# Shaping a minibinder against a Neisseria DUF600 protein

The surface covered by this binder, on a DUF600 domain-containing protein from Neisseria, centred on the exposed edge of a β-strand. On one side lay a helix with both hydrophobic and acidic side chains, and on the other a leucine-rich loop leading into an acidic helix. The 64-residue minibinder paired the second strand of its hairpin with that edge and rested its first helix against the neighbouring loops. Every structure and outcome here came from computation, not measurement.

Target sequence: MKQGFFMIFEDYFSELQADMVSICLEYVQGKADKIYIYAAFEPRVSGAGCFFSVKGKLVQRHLVNQEIPEVNLDHQIQVLDILMEDLEKLNSICQKFNQPMPTEIKMIYDVKKNSLSANYQYNLILSSESGLLALPQDVEDAWFEEIKKQMEDN

Starting binder sequence: NLSSGGNIYFYYQGFKMLLKDPEAVEEAIEILEERKKKAKGKKLEEIERVLKFLKKELSDYLAQ

Modelled complex:
């Protein structure tokens, strides 16, 4: 942590990640166990989405009111808009500080522990030199199913 | 939009997406056409809506 008069790259990056978590946490009114955020940022395609664990059950964003009745599903568009805006700001900060922008960010926030973990990729996943291979939602869906299987096996 | 040099934002199955060039739009159309073959009901309606939007954006771009 720097002392004094300015913030370093990691401070700006982590502040944006916290904002992404904060809007998801607001959407579920703090009542999820965990928040999962998927973001992709590649030369040809970007995308962002999220899903939740509620009472040990993995739940898609558009269905989370089945587990948390207080959730207003009409707000989910605003969540997606802010996630995408923050993703674009992450790229701007990476450019400003001459740091590589991740092509993929997978974030898991544990609500009770107030603990964030993130995994980053820097290689192309959705595209190749020959073209676009998949949409961001495809990778998020695979990740959702992977987590769901892990929860069922344990 | 593509014709004005902008990016293409759209929502699909609970995701906000951005396609950044005409080739990406063409390739997304190809991916969605394959999914359309197996889709039913509201998923099919959503795929058709998105395909219509993307095809119009591409057509407008190619006509300029």
């Amino acid at each position: 942590m720097k002392q004094g008069f300015f913030m370093i790259f990691e401070d700006y990056f982590s502040e944006l990640q916290a904002d992404m978590v904060s809007i998801c946490l607001e959407y579920v009114q703090g009542k999820a166990d965990k928040i999962y955020i998927y973001a992709a940022f590649e030369p040809r395609v970007s995308g962002a989405g999220c899903f939740f664990s509620v009472k040990g059950k993995l739940v898609q964003r558009h269905l989370v009111n089945q587990e948390i009745p207080e959730v207003n599903l009409d707000h989910q568009i605003q969540v997606l808009d802010i996630l995408m805006e923050d993703l674009e700001k992450l790229n701007s900060i990476c450019q400003k500080f001459n740091q590589p922008m991740p092509t993929e960010i997978k974030m898991i926030y544990d609500v009770k522990k107030n603990s964030l973990s993130a995994n980053y990729q820097y290689n192309l996943i959705l595209s190749s030199e020959s073209g676009l291979l998949a949409l961001p939602q495809d990778v998020e869906d695979a990740w959702f199913e992977e987590i769901k299987k892990q929860m069922e096996d344990n | 939009n593509l014709s004005s040099g902008g990016n293409i934002y759209f929502y699909y199955q609970g995701f906000k997406m951005l396609l950044k060039d005409p080739e990406a739009v063409e390739e997304a159309i190809e991916i969605l056409e394959e999914r359309k073959k197996k889709a039913k009901g509201k998923k099919l309606e959503e795929i058709e809506r998105v395909l219509k939007f993307l095809k119009k954006e591409l057509s407008d771009y190619l006509a300029q």

Each step made a replacement in the running best, initially the starting design, and was judged against it. Among the residues discussed, those numbered 35 or lower belong to the binder, and those from 38 upward to the target.

## Step 1: Leu18Pro

Leu18Pro was predicted to be deleterious. Leu18, in the binder's second strand, had made a backbone hydrogen bond with target Ser46 and touched Met84, whereas the proline variant could not be placed reliably. Proline lacks an amide hydrogen and restricts the backbone, so it probably disrupted the strand pairing. Leucine stayed.

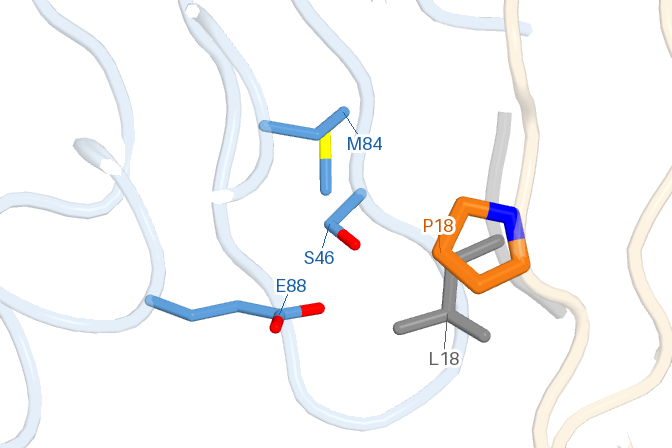
Leu18Pro, with the old side chain in gray, the new one in orange, and target Ser46, Met84 and Glu88 in blue. These views use one predicted model apiece and draw its polar contacts as dashes; the text counts only contacts that most of the models share.

## Step 2: Phe15Trp

With Phe15Trp, predicted affinity was lower. Phe15, also in the second strand, had lain over target Gly47, Ala48 and Gly49, bordered by Tyr38, Pro136, Gln137 and Glu140. Tryptophan gave no dependable binding geometry, suggesting that its indole was too large for this recess, and it was dropped.

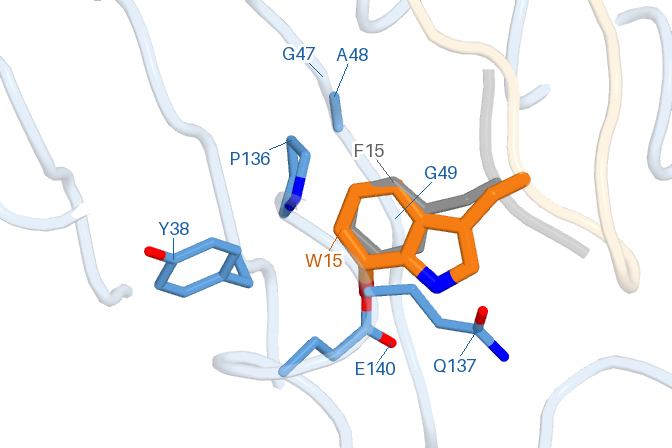
Phe15Trp among target Tyr38, Gly47, Ala48, Gly49, Pro136, Gln137 and Glu140.

## Step 3: Asp21Trp

Asp21Trp was predicted to be neutral and was not kept. This loop aspartate had only grazed target Arg44, and tryptophan found no lasting partner. Neighbouring Lys20 lost hydrogen bonds to target Glu42 and Ser46, while Tyr9 and Tyr12 gained packing, so the changes may have offset each other.

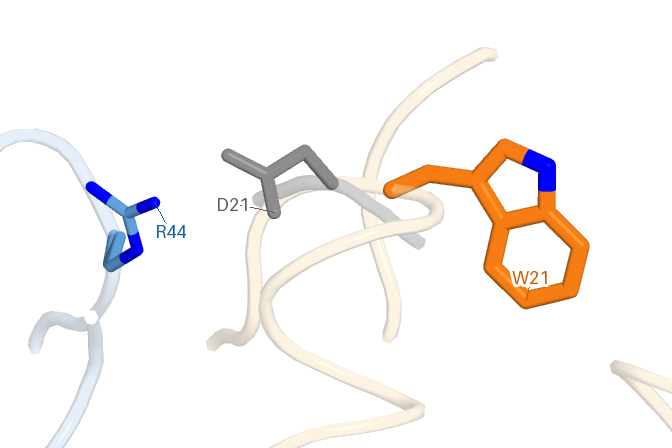
Asp21Trp beside target Arg44.

## Step 4: Met17Tyr

Met17Tyr was expected neither to help nor to hurt. From the second strand, methionine had rested against target Leu135, Pro136 and Gln137. Tyrosine gave up Gln137 but still covered the nonpolar leucine and proline, which was apparently enough. The running best retained methionine.

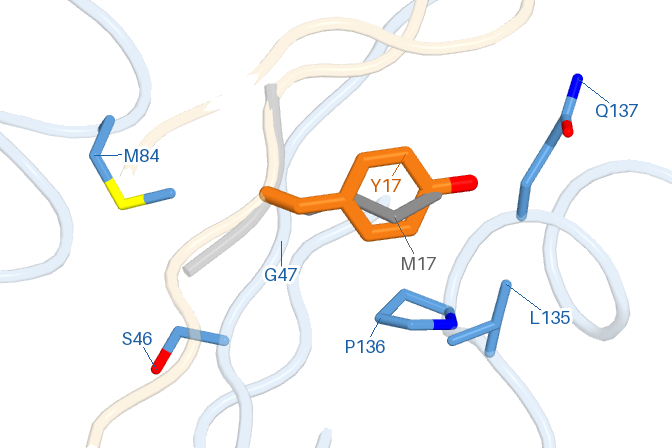
Met17Tyr with target residues including Leu135, Pro136 and Gln137.

## Step 5: Tyr11Asn

Predicted affinity was about the same with Tyr11Asn. The first-strand tyrosine had leaned on target Ile77 and Leu80 and hydrogen-bonded to Asp81. The shorter asparagine hardly reached that helix, and Leu18 also lost its packing. These contacts therefore seemed dispensable, but with nothing gained, tyrosine remained.

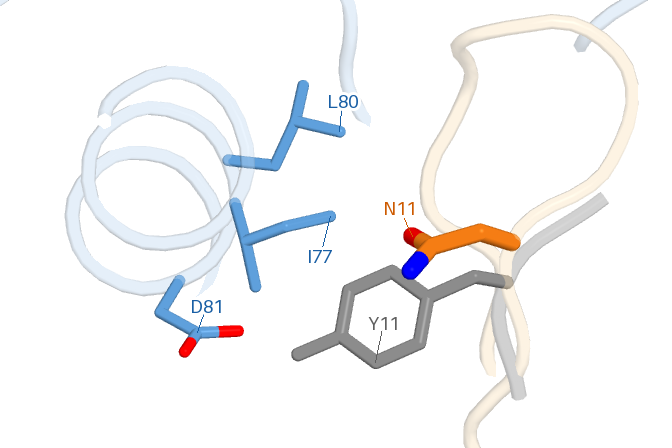
Tyr11Asn facing target Ile77, Leu80 and Asp81.

## Step 6: Gln13Asp

Gln13Asp was predicted to be beneficial and became part of the running best. In the hairpin turn, aspartate preserved glutamine's hydrogen bond to target Gln137 and added packing against it. Elsewhere, Tyr12 reached target Leu135 and Leu18 lost touch with Met84.

Aspartate often suits tight turns, which may have helped. It also brought a negative charge close to target Asp141, however, so the contacts explained the gain only in part.

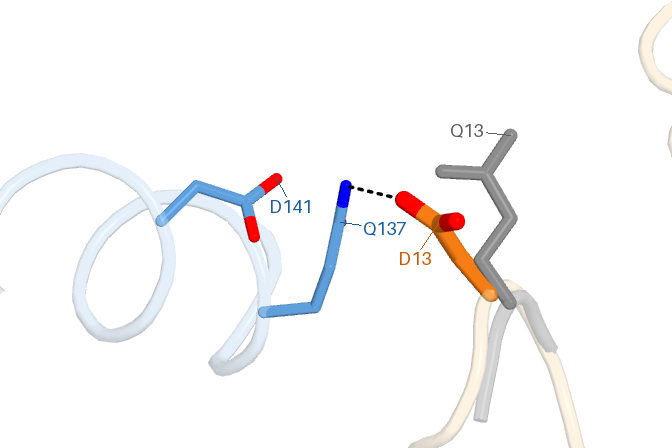
Gln13Asp near target Gln137 and Asp141.

## Step 7: Leu18Phe

The Leu18Phe variant was predicted to bind more weakly and was set aside. The backbone bond to target Ser46 survived, but side-chain contact shifted from that serine to Met84 and Glu88. Hydrogen bonds from Tyr9 to Glu88 and from Lys20 to Ser46 disappeared, suggesting that the ring crowded its surroundings.

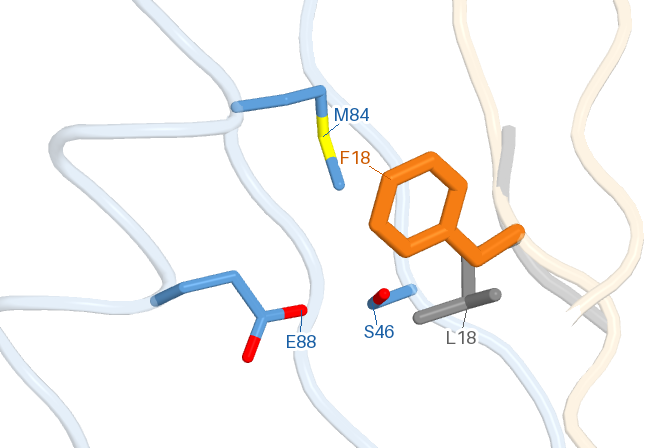
Leu18Phe with target Ser46, Met84 and Glu88.

## Step 8: Ile31Leu

Ile31Leu was predicted to be harmless, though no improvement. On the binder's first helix, isoleucine had contacted target Ala134 and Leu135. Leucine extended this to Leu132 and Leu133, while Met17 lost its contact with Leu135. Either aliphatic shape seemed to suit this hydrophobic loop, and isoleucine stayed.

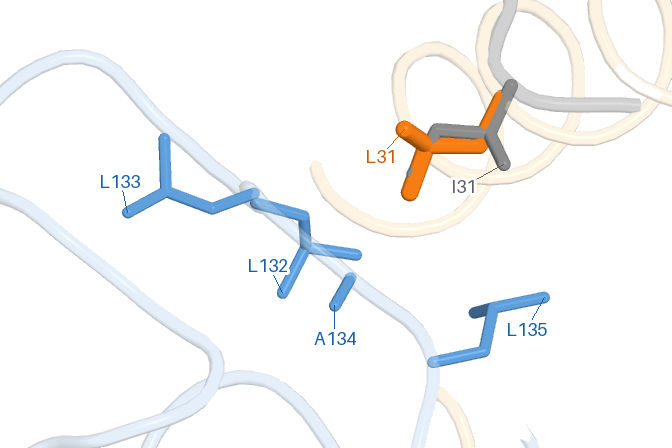
Ile31Leu against target Leu132, Leu133, Ala134 and Leu135.

## Step 9: Tyr11Trp

Tyr11Trp was expected to hurt and was not adopted. Tryptophan touched target Gln76 as well as Ile77 and Leu80, but the hydrogen bond to Asp81 was lost, as was Tyr9's bond to Glu88. Since asparagine had been tolerated without the Asp81 bond, excess bulk was the likelier cause.

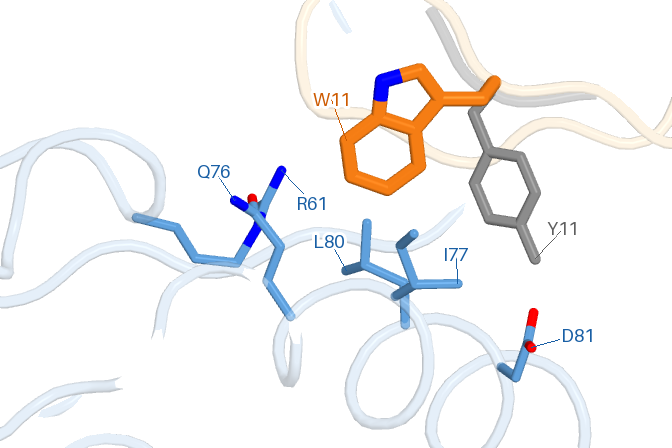
Tyr11Trp with target Arg61, Gln76, Ile77, Leu80 and Asp81.

## Step 10: Lys16Phe

Lys16Phe left predicted affinity essentially unchanged. The second-strand lysine had formed a salt bridge with target Asp81, touched Leu80 and Met84, and paired its backbone with Ala48. Phenylalanine lost those polar links and lay against Ile77, Leu80 and Asp81, while Tyr9 switched its hydrogen bond from Glu88 to Asp81. Ring packing may have compensated for the losses. Lysine was retained.

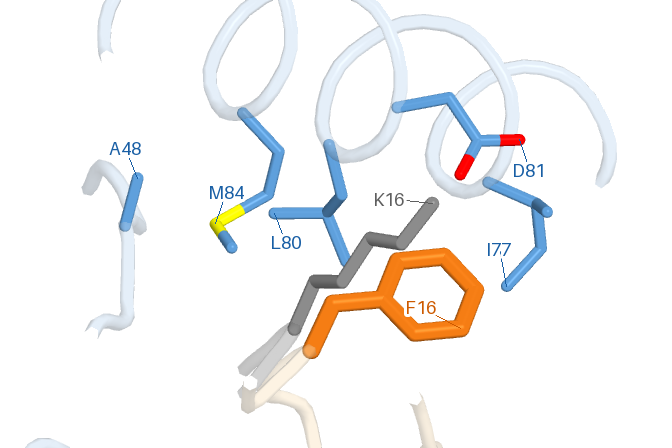
Lys16Phe with target Ala48, Ile77, Leu80, Asp81 and Met84.

## Step 11: Phe15Asn

Phe15Asn was predicted to be neutral. Much of the ring's broad contact vanished, but asparagine hydrogen-bonded to the target's Ala48 backbone and to Gln137 and Glu140. A small polar residue could apparently use the recess's polar groups in place of filling it. The running best kept phenylalanine.

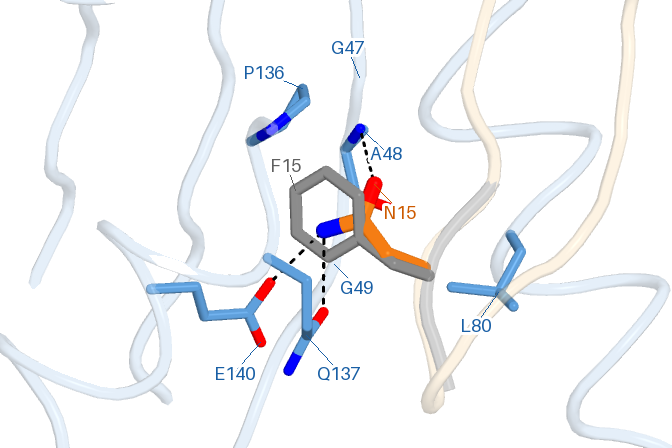
Phe15Asn with target residues including Ala48, Gln137 and Glu140.

## Step 12: Lys20Tyr

Lys20Tyr was predicted to be harmful, so lysine stayed. In the loop after the hairpin, both residues lay along target Pro43, Arg44 and Val45 and hydrogen-bonded to Ser46 and the Arg44 backbone. Tyrosine, however, lost the bond to the Glu42 backbone and took over Leu18's packing against Ser46. A flexible chain ending in an amine probably suited this spot better than a rigid ring.

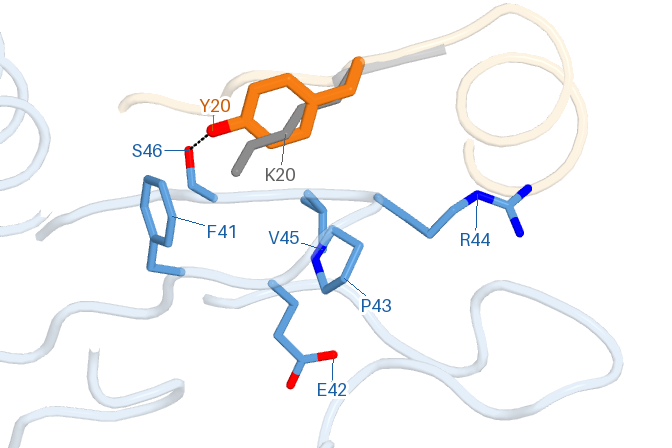
Lys20Tyr along the target segment from Phe41 to Ser46.

## Step 13: Phe15Trp

Phe15Trp, now in the design carrying Asp13, was predicted to be strongly deleterious. Where phenylalanine had nestled between the target's strand and the Pro136 to Glu140 stretch, tryptophan again yielded no trustworthy model of the complex. This supported a size limit at the site, and the variant was discarded.

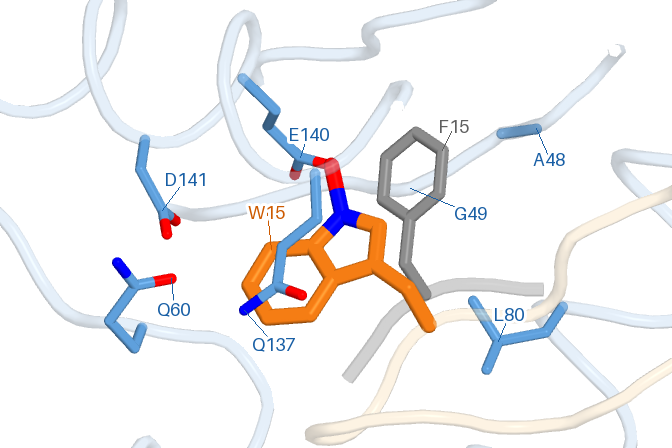
Phe15Trp with target residues including Ala48, Gly49, Gln137 and Glu140.

## Step 14: Phe15Tyr

Predicted affinity fell with Phe15Tyr, which was not kept. Tyrosine gained a hydrogen bond to target Glu140 but lost contact with Tyr38, Gly47, Ala48 and Pro136, and Glu23's salt bridge to target Arg44 also went. Polarity alone was an unlikely cause, given the asparagine result. More plausibly, the hydroxyl made the side chain too long to seat as phenylalanine had.

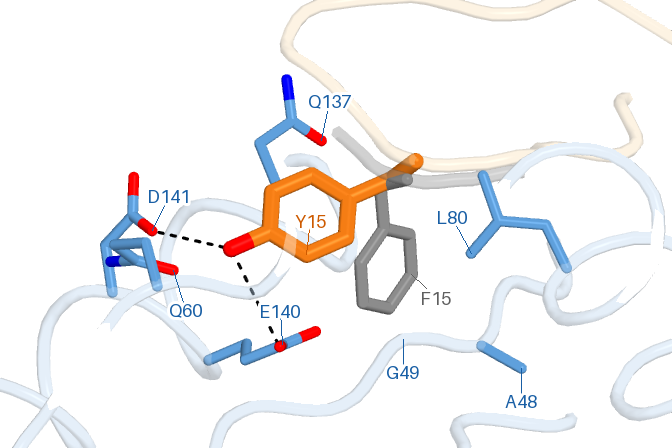
Phe15Tyr with target residues including Gly49, Gln137 and Glu140.

## Step 15: Glu23Gln

Glu23Gln was expected to make little difference. The glutamate, in the first helix, had formed a salt bridge with target Arg44, and glutamine substituted a hydrogen bond and packing. Glu27 lost its own bridge to that arginine too, suggesting that charge pairing there was not decisive. Glutamate remained.

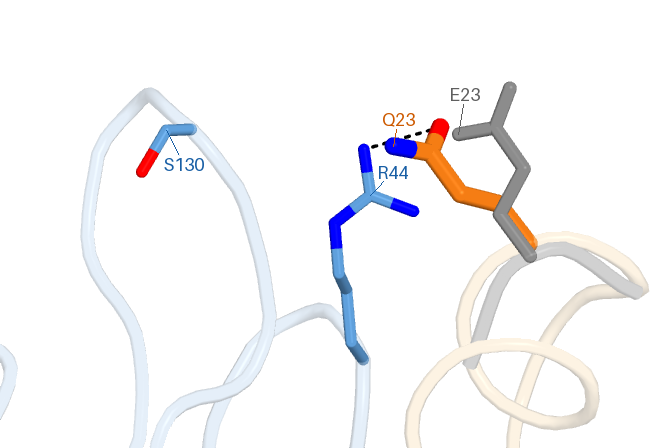
Glu23Gln near target Arg44 and Ser130.

## Step 16: Ile31Tyr

With Ile31Tyr, the binder was predicted to bind more weakly. Tyrosine held on to target Leu135 and hydrogen-bonded to Asp138 but left Ala134. Asp13's bond to Gln137, Met17's contact with it and Asp21's salt bridge to Arg44 were all lost. The larger ring may have shifted the binder in a way leucine had not, and it was rejected.

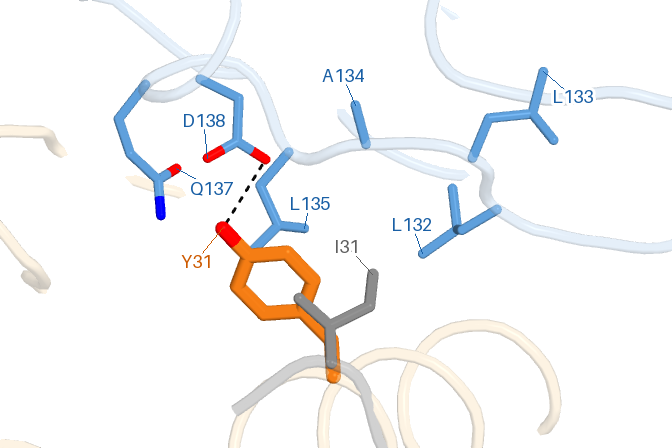
Ile31Tyr with target residues including Ala134, Leu135, Gln137 and Asp138.

## Step 17: Leu18Ala

Predicted affinity was much higher with Leu18Ala, which joined Asp13 in the running best. Alanine maintained the backbone hydrogen bond with target Ser46 while shedding leucine's packing against it. Ile31 gained contact with target Leu132, and Asp13 lost its hydrogen bond to Gln137.

Those modest changes did not by themselves explain so large a gain. Taken with the proline and phenylalanine results, they suggested that this position needed an ordinary strand backbone with little bulk, perhaps letting the paired strands settle without crowding.

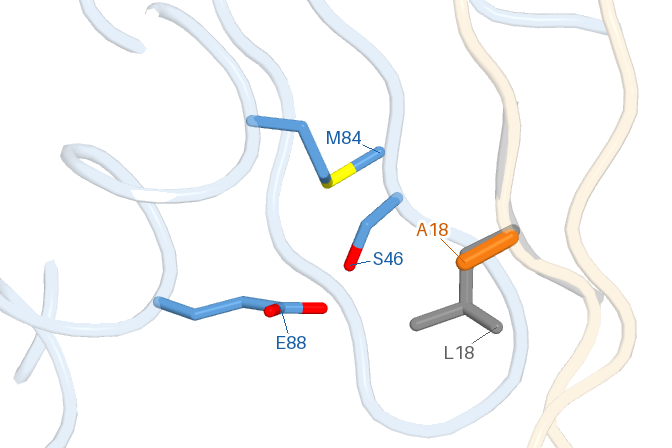
Leu18Ala with target Ser46, Met84 and Glu88.

## Step 18: Asp21Ser

Asp21Ser was predicted to be helpful and was carried forward. By this stage the loop aspartate formed a salt bridge with target Arg44, yet serine made no persistent target contact. Next door, Lys20 traded packing against Val45 for Ser46. The contacts offered no clear explanation. Because tryptophan had removed the charge without benefit in the starting design, serine may have acted through the loop's shape.

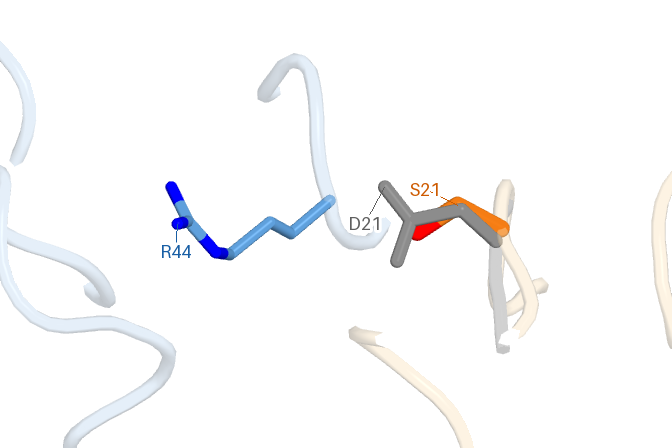
Asp21Ser beside target Arg44.

## Step 19: Met17Arg

Met17Arg was predicted to be deleterious, and methionine stayed. Arginine hydrogen-bonded to target Gln137 but abandoned Leu135 and Pro136. Both methionine and the tolerated tyrosine had covered that nonpolar patch, so the new polar link probably could not repay its loss.

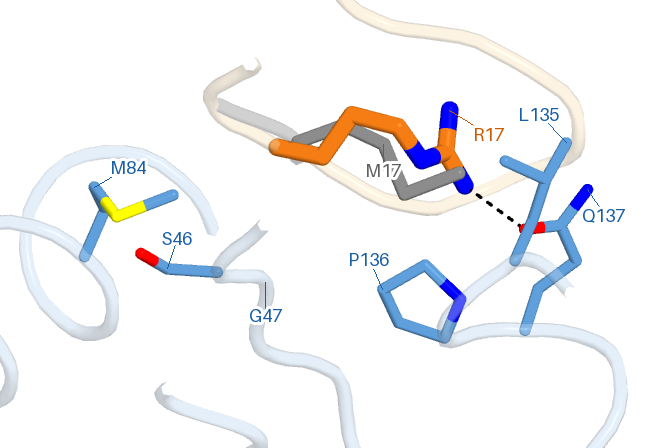
Met17Arg with target residues including Leu135, Pro136 and Gln137.

## The final design and what this target wants

The best design overall was Gln13Asp + Leu18Ala + Asp21Ser, which was predicted to bind far more tightly than the start and had a confidently modelled interface.

Final binder sequence: NLSSGGNIYFYYDGFKMALKSPEAVEEAIEILEERKKKAKGKKLEEIERVLKFLKKELSDYLAQ

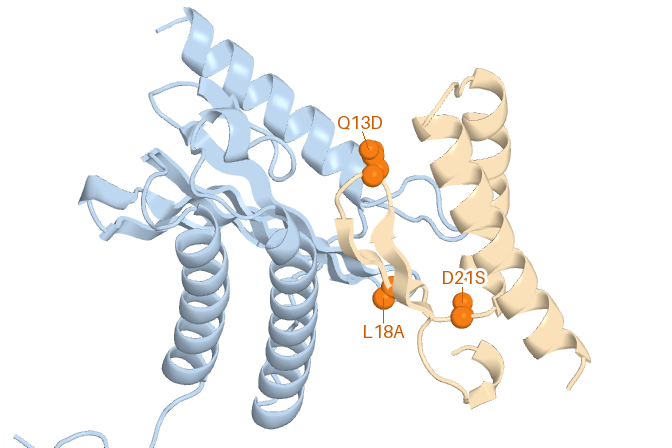
The whole final complex, with the target in pale blue, the binder in pale orange, and the Gln13Asp, Leu18Ala and Asp21Ser side chains as orange spheres.

The predictions favored a binder whose second strand paired with target Ser46 and Ala48 without excess bulk. Position 18 did best with alanine, and did poorly with proline or phenylalanine. Position 15 suited phenylalanine or a hydrogen-bonding asparagine, but not tyrosine or tryptophan.

Toward target Leu135 and its neighbours, the predictions favored nonpolar coverage: methionine or tyrosine over arginine at position 17, and isoleucine or leucine over tyrosine at 31. In the binder's loops they favored aspartate at 13, lysine over tyrosine at 20, and serine at 21. Positions 11, 16 and 23 were more forgiving, apart from tryptophan at 11.

Individual salt bridges could be given up at no predicted cost, and a new hydrogen bond did not rescue a side chain that lost its nonpolar seat. The main things to avoid, as modelled, were proline in the pairing strand and oversized rings at snug sites.